The binder covers a long, helical surface of the bacterial exodeoxyribonuclease 7 small subunit, where a stripe of leucine, valine and phenylalanine side chains is bordered by glutamates.

Target sequence: MAGTSAAGSRVRFEDALRDLEETVQRLESGELSLEDALAAFERGVGLVRVLNEKLAEVEQRVEVLMRDSQGRLRTRPLDAESE

Starting design, a 94-residue minibinder: SPEASRARLEEIKRRTREAVEDVYEIVKEDPSEDLAEQMLKILDLVDKNKVEKLPKEFRELLKLLIKYVPGRVKRIIRKARKALGGEGDDEEDQ

Modelled complex:
């Protein structure tokens, strides 16, 4: 399955977080067998890994921006980012 | 299956250890005592063959990981604001 995550890997950060919360709810129900609980745990860890990778990409871009600001970054007009 | 029961237990233990290692790799950049304690609790259960107690501990670890993600988002946003607004963090807007 490696690489095909491209079609699903465009999943938004918020969707992955919601899937993670749903996974925790399944575990909270107390209805899962040991195998199913392990599979849910593995899926949850995988979702966190995806979220963490996206966060690492954002963090890298922030670092580039910080490096640029040492060089010549000027403050931008306010309210560029409400959304 | 007869021998599958033993193989099943060993596979559960192996998969659990791998998943905990994956958690460690994720959080080691921004460590938390609560996460470390929970990971060790899971590994202790595996060592003691108390796998029937794992589902509860999986849940608790994921709940901690859910809290970890928003916290990290906040830190990144704070970093970004600093980069955009702050040749000194001090700016006039105080």
């Amino acid at each position: 399955m490696a690489g095909t995550s491209a079609a699903g890997s465009r999943v938004r950060f918020e969707d992955a977080l919601r899937d993670l919360e749903e996974t925790v709810q399944r575990l909270e129900s107390g209805e899962l067998s040991l195998e199913d609980a392990l599979a849910a745990f593995e899926r949850g860890v995988g979702l966190v890994r995806v979220l963490n990778e996206k966060l690492a990409e954002v963090e890298q871009r922030v670092e580039v921006l910080m490096r640029d600001s040492q060089g010549r970054l000027r403050t931008r007009p306010l309210d560029a980012e409400s959304e | 299956s007869p021998e599958a029961s033993r193989a099943r237990l060993e596979e559960i233990k192996r998969r659990t250890r791998e998943a905990v290692e994956d958690v460690y790799e994720i959080v080691k950049e921004d460590p938390s005592e609560d996460l470390a304690e929970q990971m060790l609790k899971i590994l202790d259960l595996v060592d003691k063959n108390k796998v029937e107690k794992l589902p509860k501990e999986f849940r608790e670890l994921l709940k901690l990981l859910i809290k970890y993600v928003p916290g990290r988002v906040k830190r990144i946003i704070r970093k970004a604001r600093k980069a955009l607004g702050g040749e000194g963090d001090d700016e006039e807007d105080q």

The binder meets this surface with its first and third helices. All structures and outcomes here are predictions, with no experimental measurements behind them. Each step makes its swaps in the best design so far, the incumbent, and they carry forward only if the variant replaces it.

Step 1 swaps A to S at position 19 and R to K at position 72. A19 touches target F41, while R72 hydrogen-bonds to target N52, rests on L55 and forms a salt bridge with E59. The predicted call is no difference, so the starting design stays. Serine still touches F41, but lysine keeps only the hydrogen bond, suggesting that the arginine's other contacts are dispensable.

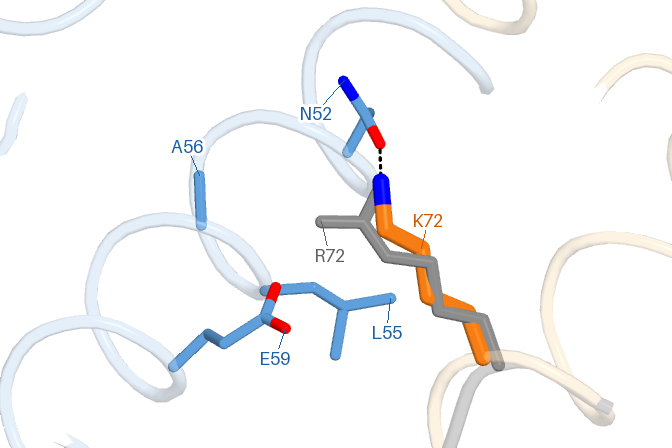
R to K at position 72 beside target N52, L55 and E59, with the old side chain gray, the new one orange and target residues blue. Here and below, any dashes link polar atoms that lie close in one sampled model; the text follows the consensus of the predictions, so the two can differ.

Step 2 swaps E to D at position 29, a loop site without steady target contact, and R to M at position 59, which lies against target L27 and E28. With these in place, the target is predicted to be engaged better, and the variant becomes the incumbent. D29 stays off the interface, M59 has the same neighbors as the arginine, and binder K79 gains a salt bridge to target E63. These contacts do not show which swap helps.

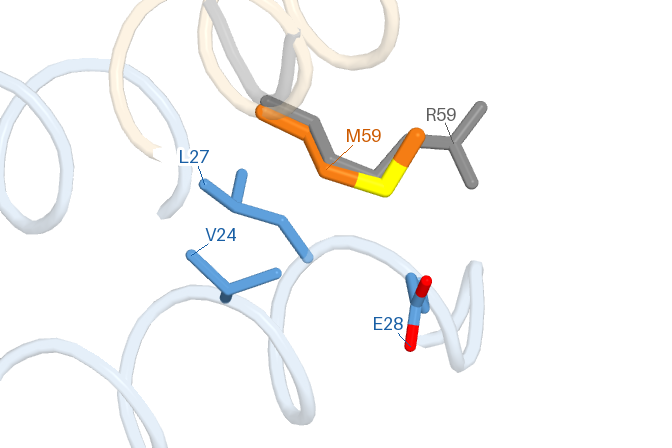
R to M at position 59, with target V24, L27 and E28.

Step 3 swaps I to T at position 12 and L to V at position 61. I12 covers target L34 and L38, and L61 meets target F41. As a result, computed affinity decreases sharply, and the pair is dropped. T12 now meets target E35, L38 and A39, while V61 still reaches F41. A polar group among leucines or a shorter side chain at F41 could each loosen the fit.

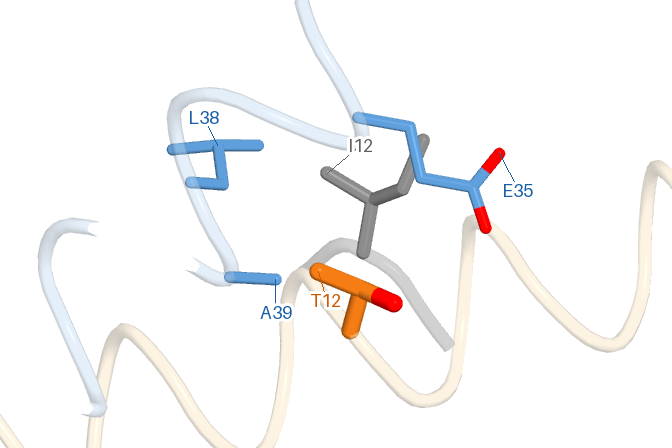
I to T at position 12, with target E35, L38 and A39 and the old binder overlaid on the new pose.

Step 4 swaps L to A at position 62, which nestles against target V24, F41 and G44, and G to A at position 85, a loop site off the interface. Here the pair lowers predicted binding and is discarded. A62 reaches only F41, and A85 makes no steady contact. Binder L54 settles against target L34, but binder K79 loses its bridge to target E63. Lost hydrophobic bulk at position 62 is the likely, though not isolated, cause.

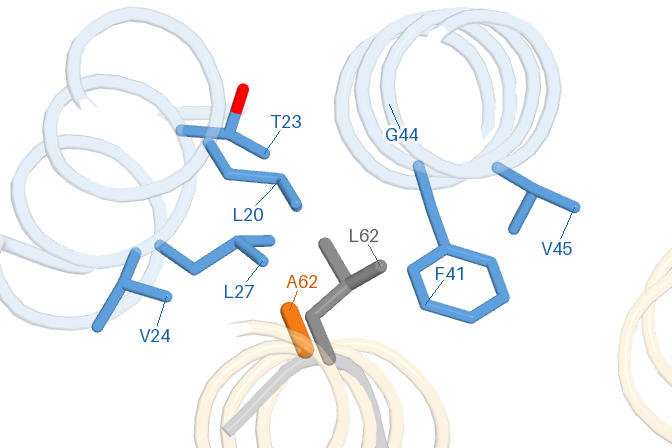
L to A at position 62, with target V24, F41 and G44.

Step 5 swaps V to I at position 69, which touches target F13 and L51, and P to K at position 70, which has no steady partner. The computed verdict is a gain, giving a new incumbent. I69 contacts target V48, L51, N52 and L55, and K70 forms a salt bridge with target E21. Broader packing, the charge pair and the removal of a proline from a helix may all contribute.

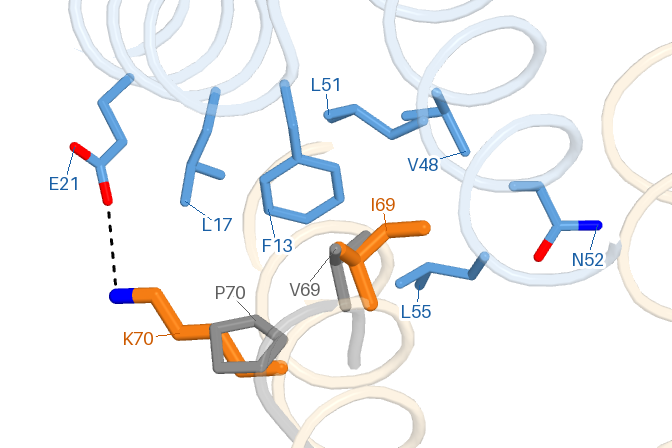
V to I at position 69 and P to K at position 70, with target E21, V48, L51, N52 and L55.

Step 6 swaps L to V at position 54, which grazes target L34, and I to V at position 76, which rests on target L55 and E59. The modelled interaction is essentially unaffected, and the incumbent stands. V54 has no steady contact, while V76 meets target V58 and E59. Both sites appear to tolerate a smaller hydrophobic group.

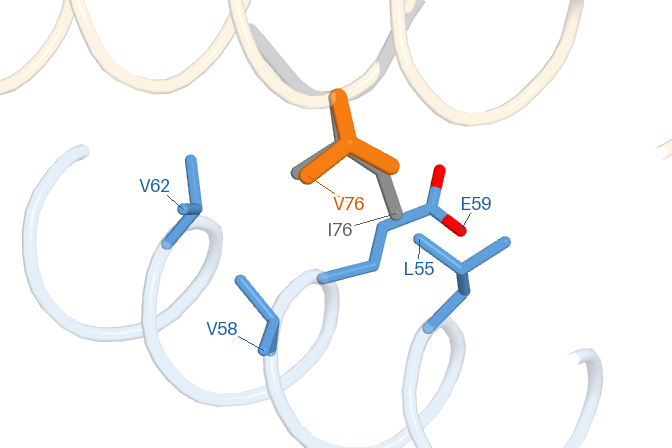
I to V at position 76, with target L55, V58 and E59.

Step 7 swaps R to M at position 8 and K to R at position 79. R8 pairs with target E35, while K79 pairs with target E59 and E63 and touches M66. The call is no predicted difference, so neither is kept. M8 loses steady contact and R79 retains only the bridge to E63. Such salt bridges may add little because water competes for the charges.

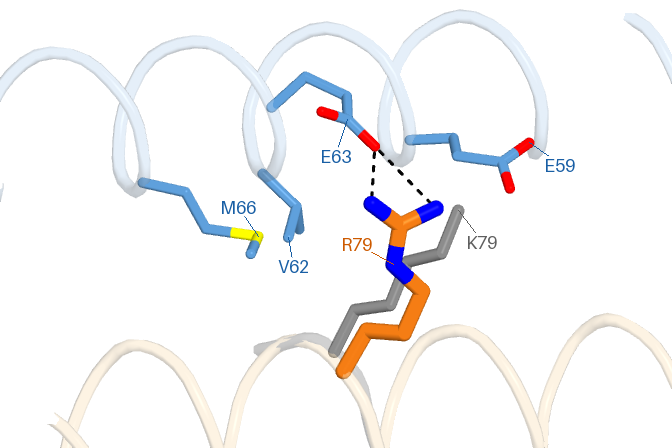
K to R at position 79, with target E59, E63 and M66.

Step 8 swaps D to Q at position 22, the salt-bridge partner of target R49, and F to S at position 58, whose ring covers target A37, L38 and F41. In the model, the target is engaged about as well as by the incumbent, which stays. Q22 only brushes target V45, and S58 keeps just F41. The contacts do not explain why losing the ring costs so little.

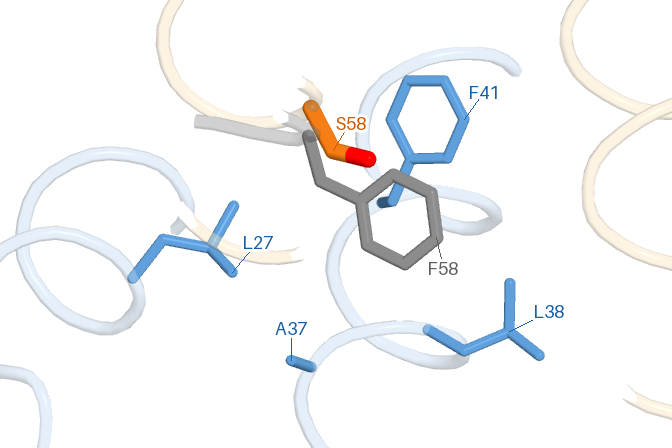
F to S at position 58, with target A37, L38 and F41.

Step 9 swaps I to F at position 66 and I to R at position 69. I66 lies against target L20 and E21, and I69 against target V48, L51, N52 and L55. As a result, predicted affinity falls steeply, and the variant is rejected. F66 meets target L17 and L20, R69 merely skims V48, N52 and L55, and binder K70 loses its bridge to E21. A charge probably suits this largely nonpolar patch poorly, although the bulkier ring may share the blame.

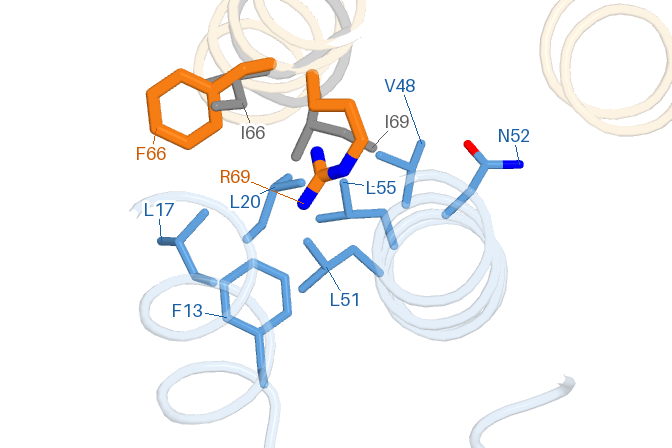
I to R at position 69 and I to F at position 66, with target L17, L20, V48, L51 and L55.

Step 10 swaps K to I at position 70, the partner of target E21, and A to L at position 80, which touches target V62. Here the swaps keep computed binding steady and are not adopted. I70 makes no lasting contact, and L80 only grazes V62. The bridge to E21 therefore seems inessential.

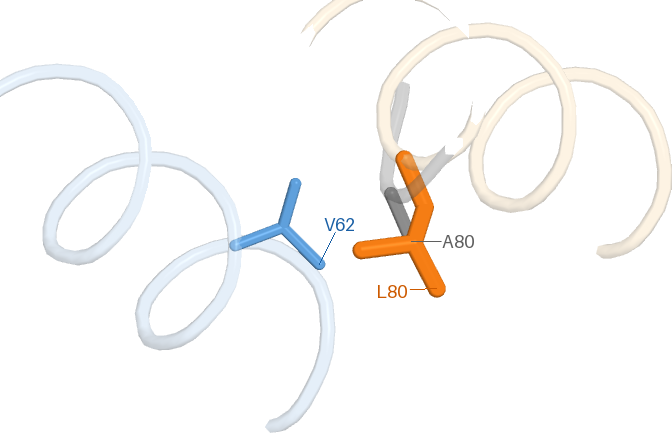
A to L at position 80, with target V62.

Step 11 swaps I to V at position 12, against target L34 and L38, and R to N at position 15, which touches target L38 and pairs with E42. The predicted verdict is neutral, leaving the incumbent in place. N15 keeps only L38, whereas V12 keeps both leucines. Valine is about the size of threonine, which hints that step 3 suffers from polarity or from its other swap.

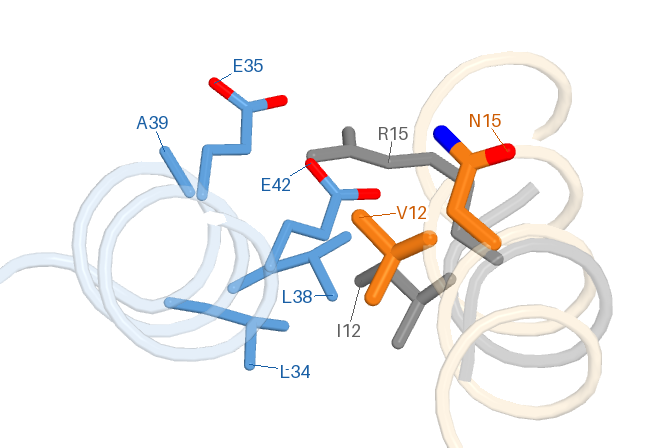
I to V at position 12 and R to N at position 15, with target L34, L38 and E42.

Step 12 swaps R to N at position 72, which engages target N52, L55 and E59, and A to L at position 83, next to target L65 and M66. The predicted interaction is about the same, and the incumbent remains. N72 hardly reaches N52 and L55, and L83 touches only M66. Binder R75 takes over the bridge to E59, which may compensate.

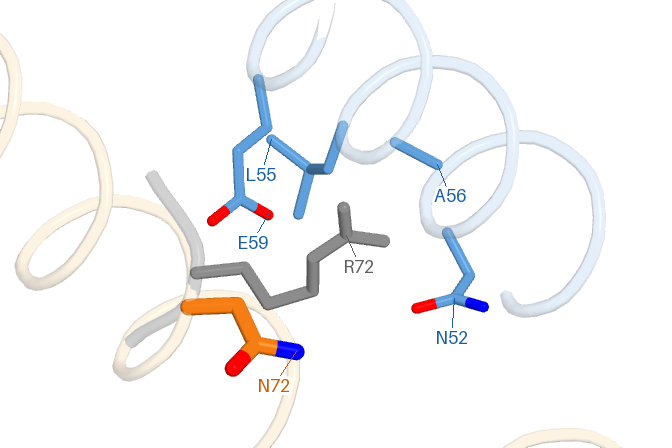
R to N at position 72, with target N52, L55 and E59.

Step 13 restores two starting residues, swapping M to R at position 59 and I to V at position 69. M59 touches target L27 and E28, and I69 spans target V48, L51, N52 and L55. The computed call is no difference, so M59 and I69 stay. R59 keeps both neighbors, while V69 holds only L51. The earlier gains thus cannot be credited confidently to methionine or isoleucine.

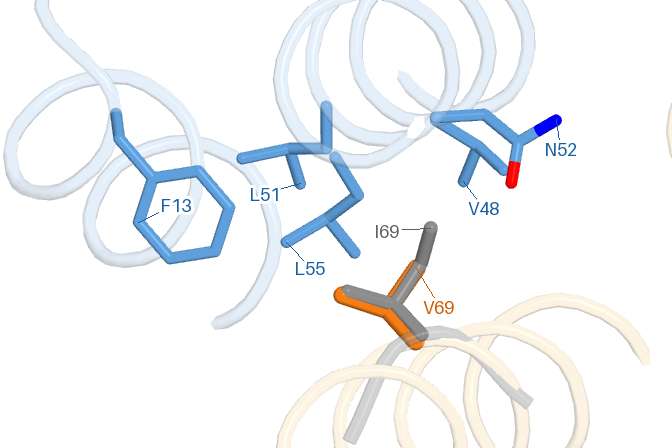
I to V at position 69, with target V48, L51, N52 and L55.

Step 14 swaps K to R at position 63, which touches target V24 and pairs with E28, and A to K at position 80, beside target V62. With both in place, the target is expected to be engaged about as well as before, and neither carries forward. R63 preserves the V24 contact and the bridge, and K80 still meets V62, so the new side chains probably do much the same work.

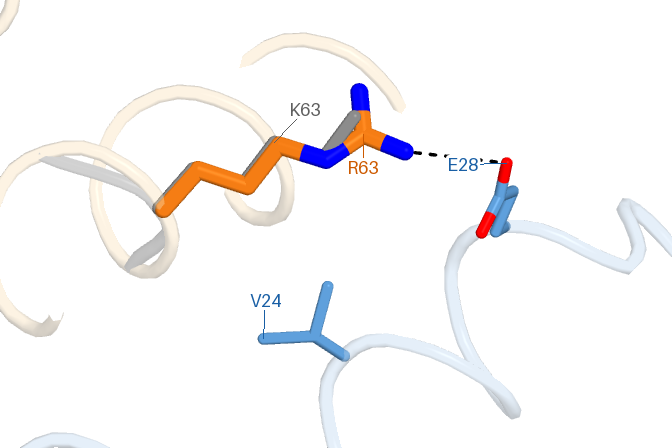
K to R at position 63, with target V24 and E28.

Step 15 swaps L to F at position 54, in light contact with target L34, and L to I at position 62, against target V24, F41 and G44. Predicted affinity holds, as does the incumbent. F54 sits more fully on L34, and I62 adds target L20 to the leucine's contacts, but binder K63 loses its bridge to target E28. Unlike alanine, isoleucine seems large enough for position 62.

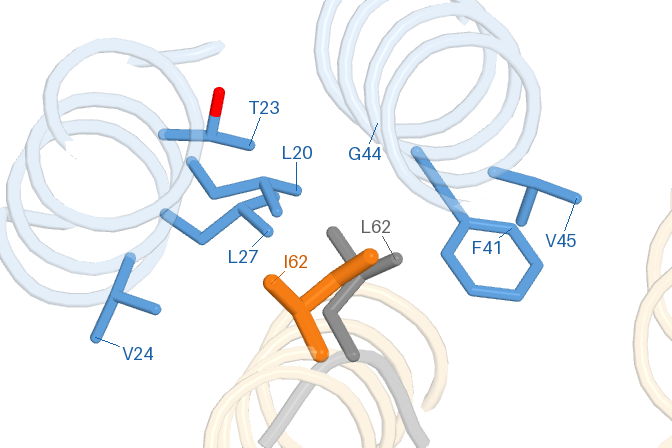
L to I at position 62, with target L20, V24, F41 and G44.

Step 16 swaps R to E at position 15, which meets target L38 and E42, and F to V at position 58, over target A37, L38 and F41. Here modelled binding stays steady, and the incumbent is retained. E15 puts a negative charge near E42, and V58 touches only F41. A new contact between binder V20 and target F41 may offset some loss, but the tolerance is largely unexplained.

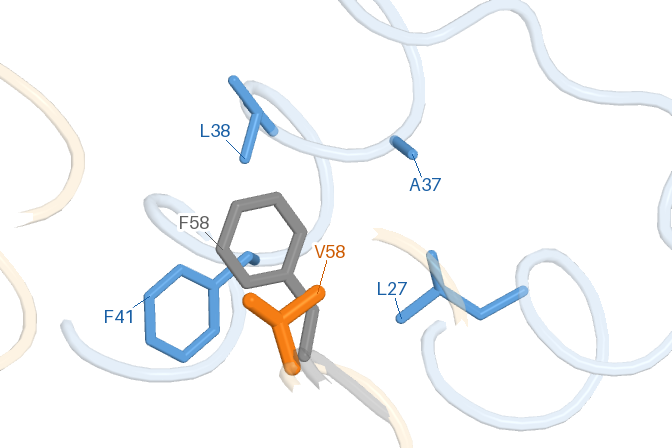
F to V at position 58, with target A37, L38 and F41.

Step 17 swaps I to T at position 26, which lies across target V48, R49 and N52, and F to Y at position 58, over target A37, L38 and F41. The verdict is a large predicted loss, and both are dropped. T26 has only a hydrogen bond to N52, and Y58 keeps L38 and F41. Contacts along the first helix rearrange: binder I12, R15 and A19 lose target L34, L38 and F41 respectively, while binder T16 picks up the latter two. Since position 58 accepts other changes, lost packing at 26 is the likelier cause, though the tyrosine hydroxyl cannot be excluded.

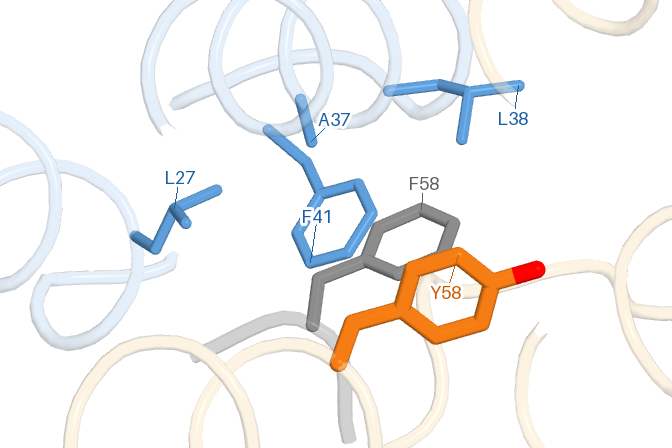
F to Y at position 58, with target A37, L38 and F41.

Step 18 swaps I to V at position 12, against target L34 and L38, and F to W at position 58, over target A37, L38 and F41. The computed interaction is essentially unaffected, so the incumbent stays. V12 keeps both leucines, and W58 adds target L34 to the old ring's contacts. There is apparently room for a larger ring, with no evident reward.

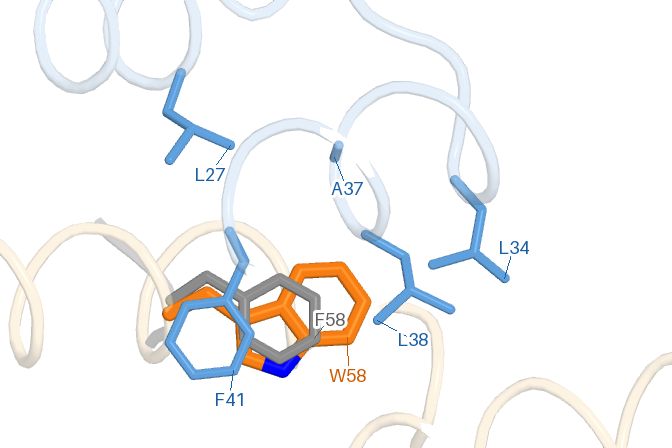
F to W at position 58, with target L34, A37, L38 and F41.

The best design overall comes from step 5. It carries E to D at position 29, R to M at position 59, V to I at position 69 and P to K at position 70. It is predicted to bind far better than the start, through a confidently modelled interface.

Final sequence: SPEASRARLEEIKRRTREAVEDVYEIVKDDPSEDLAEQMLKILDLVDKNKVEKLPKEFMELLKLLIKYIKGRVKRIIRKARKALGGEGDDEEDQ

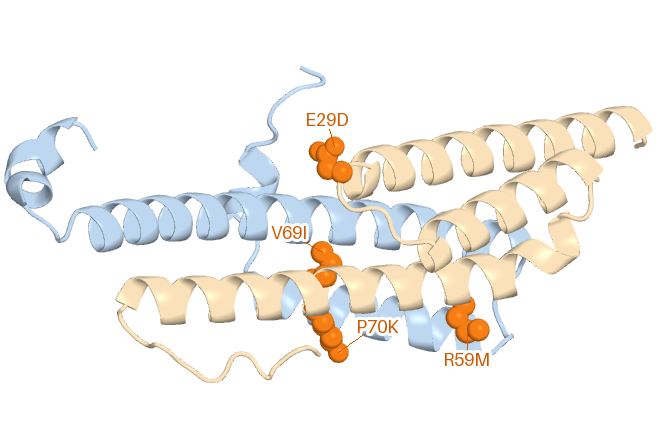
The final complex, with the target pale blue, the binder pale orange and side chains that differ from the start as orange spheres.

The predictions favor a binder that lays a hydrophobic face along the target's nonpolar stripe. On the first helix, this means isoleucine or valine at 12 against target L34 and L38, and isoleucine at 26 against target V48. On the third, it means leucine at 61 and leucine or isoleucine at 62 around target F41, isoleucine at 66 against target L20, and isoleucine or valine at 69 against target L51. Because the swaps come in pairs, each assignment is an inference.

Binder position 58 is more permissive, accepting serine, valine and tryptophan in the pairs tried. Basic residues at 8, 15, 63, 70, 72 and 79 complement the target's glutamates, yet no single salt bridge appears essential. The changes to avoid are those that accompany predicted losses: threonine at 12 or 26, a shorter side chain at 61 or 62, phenylalanine at 66, arginine at 69 and possibly tyrosine at 58.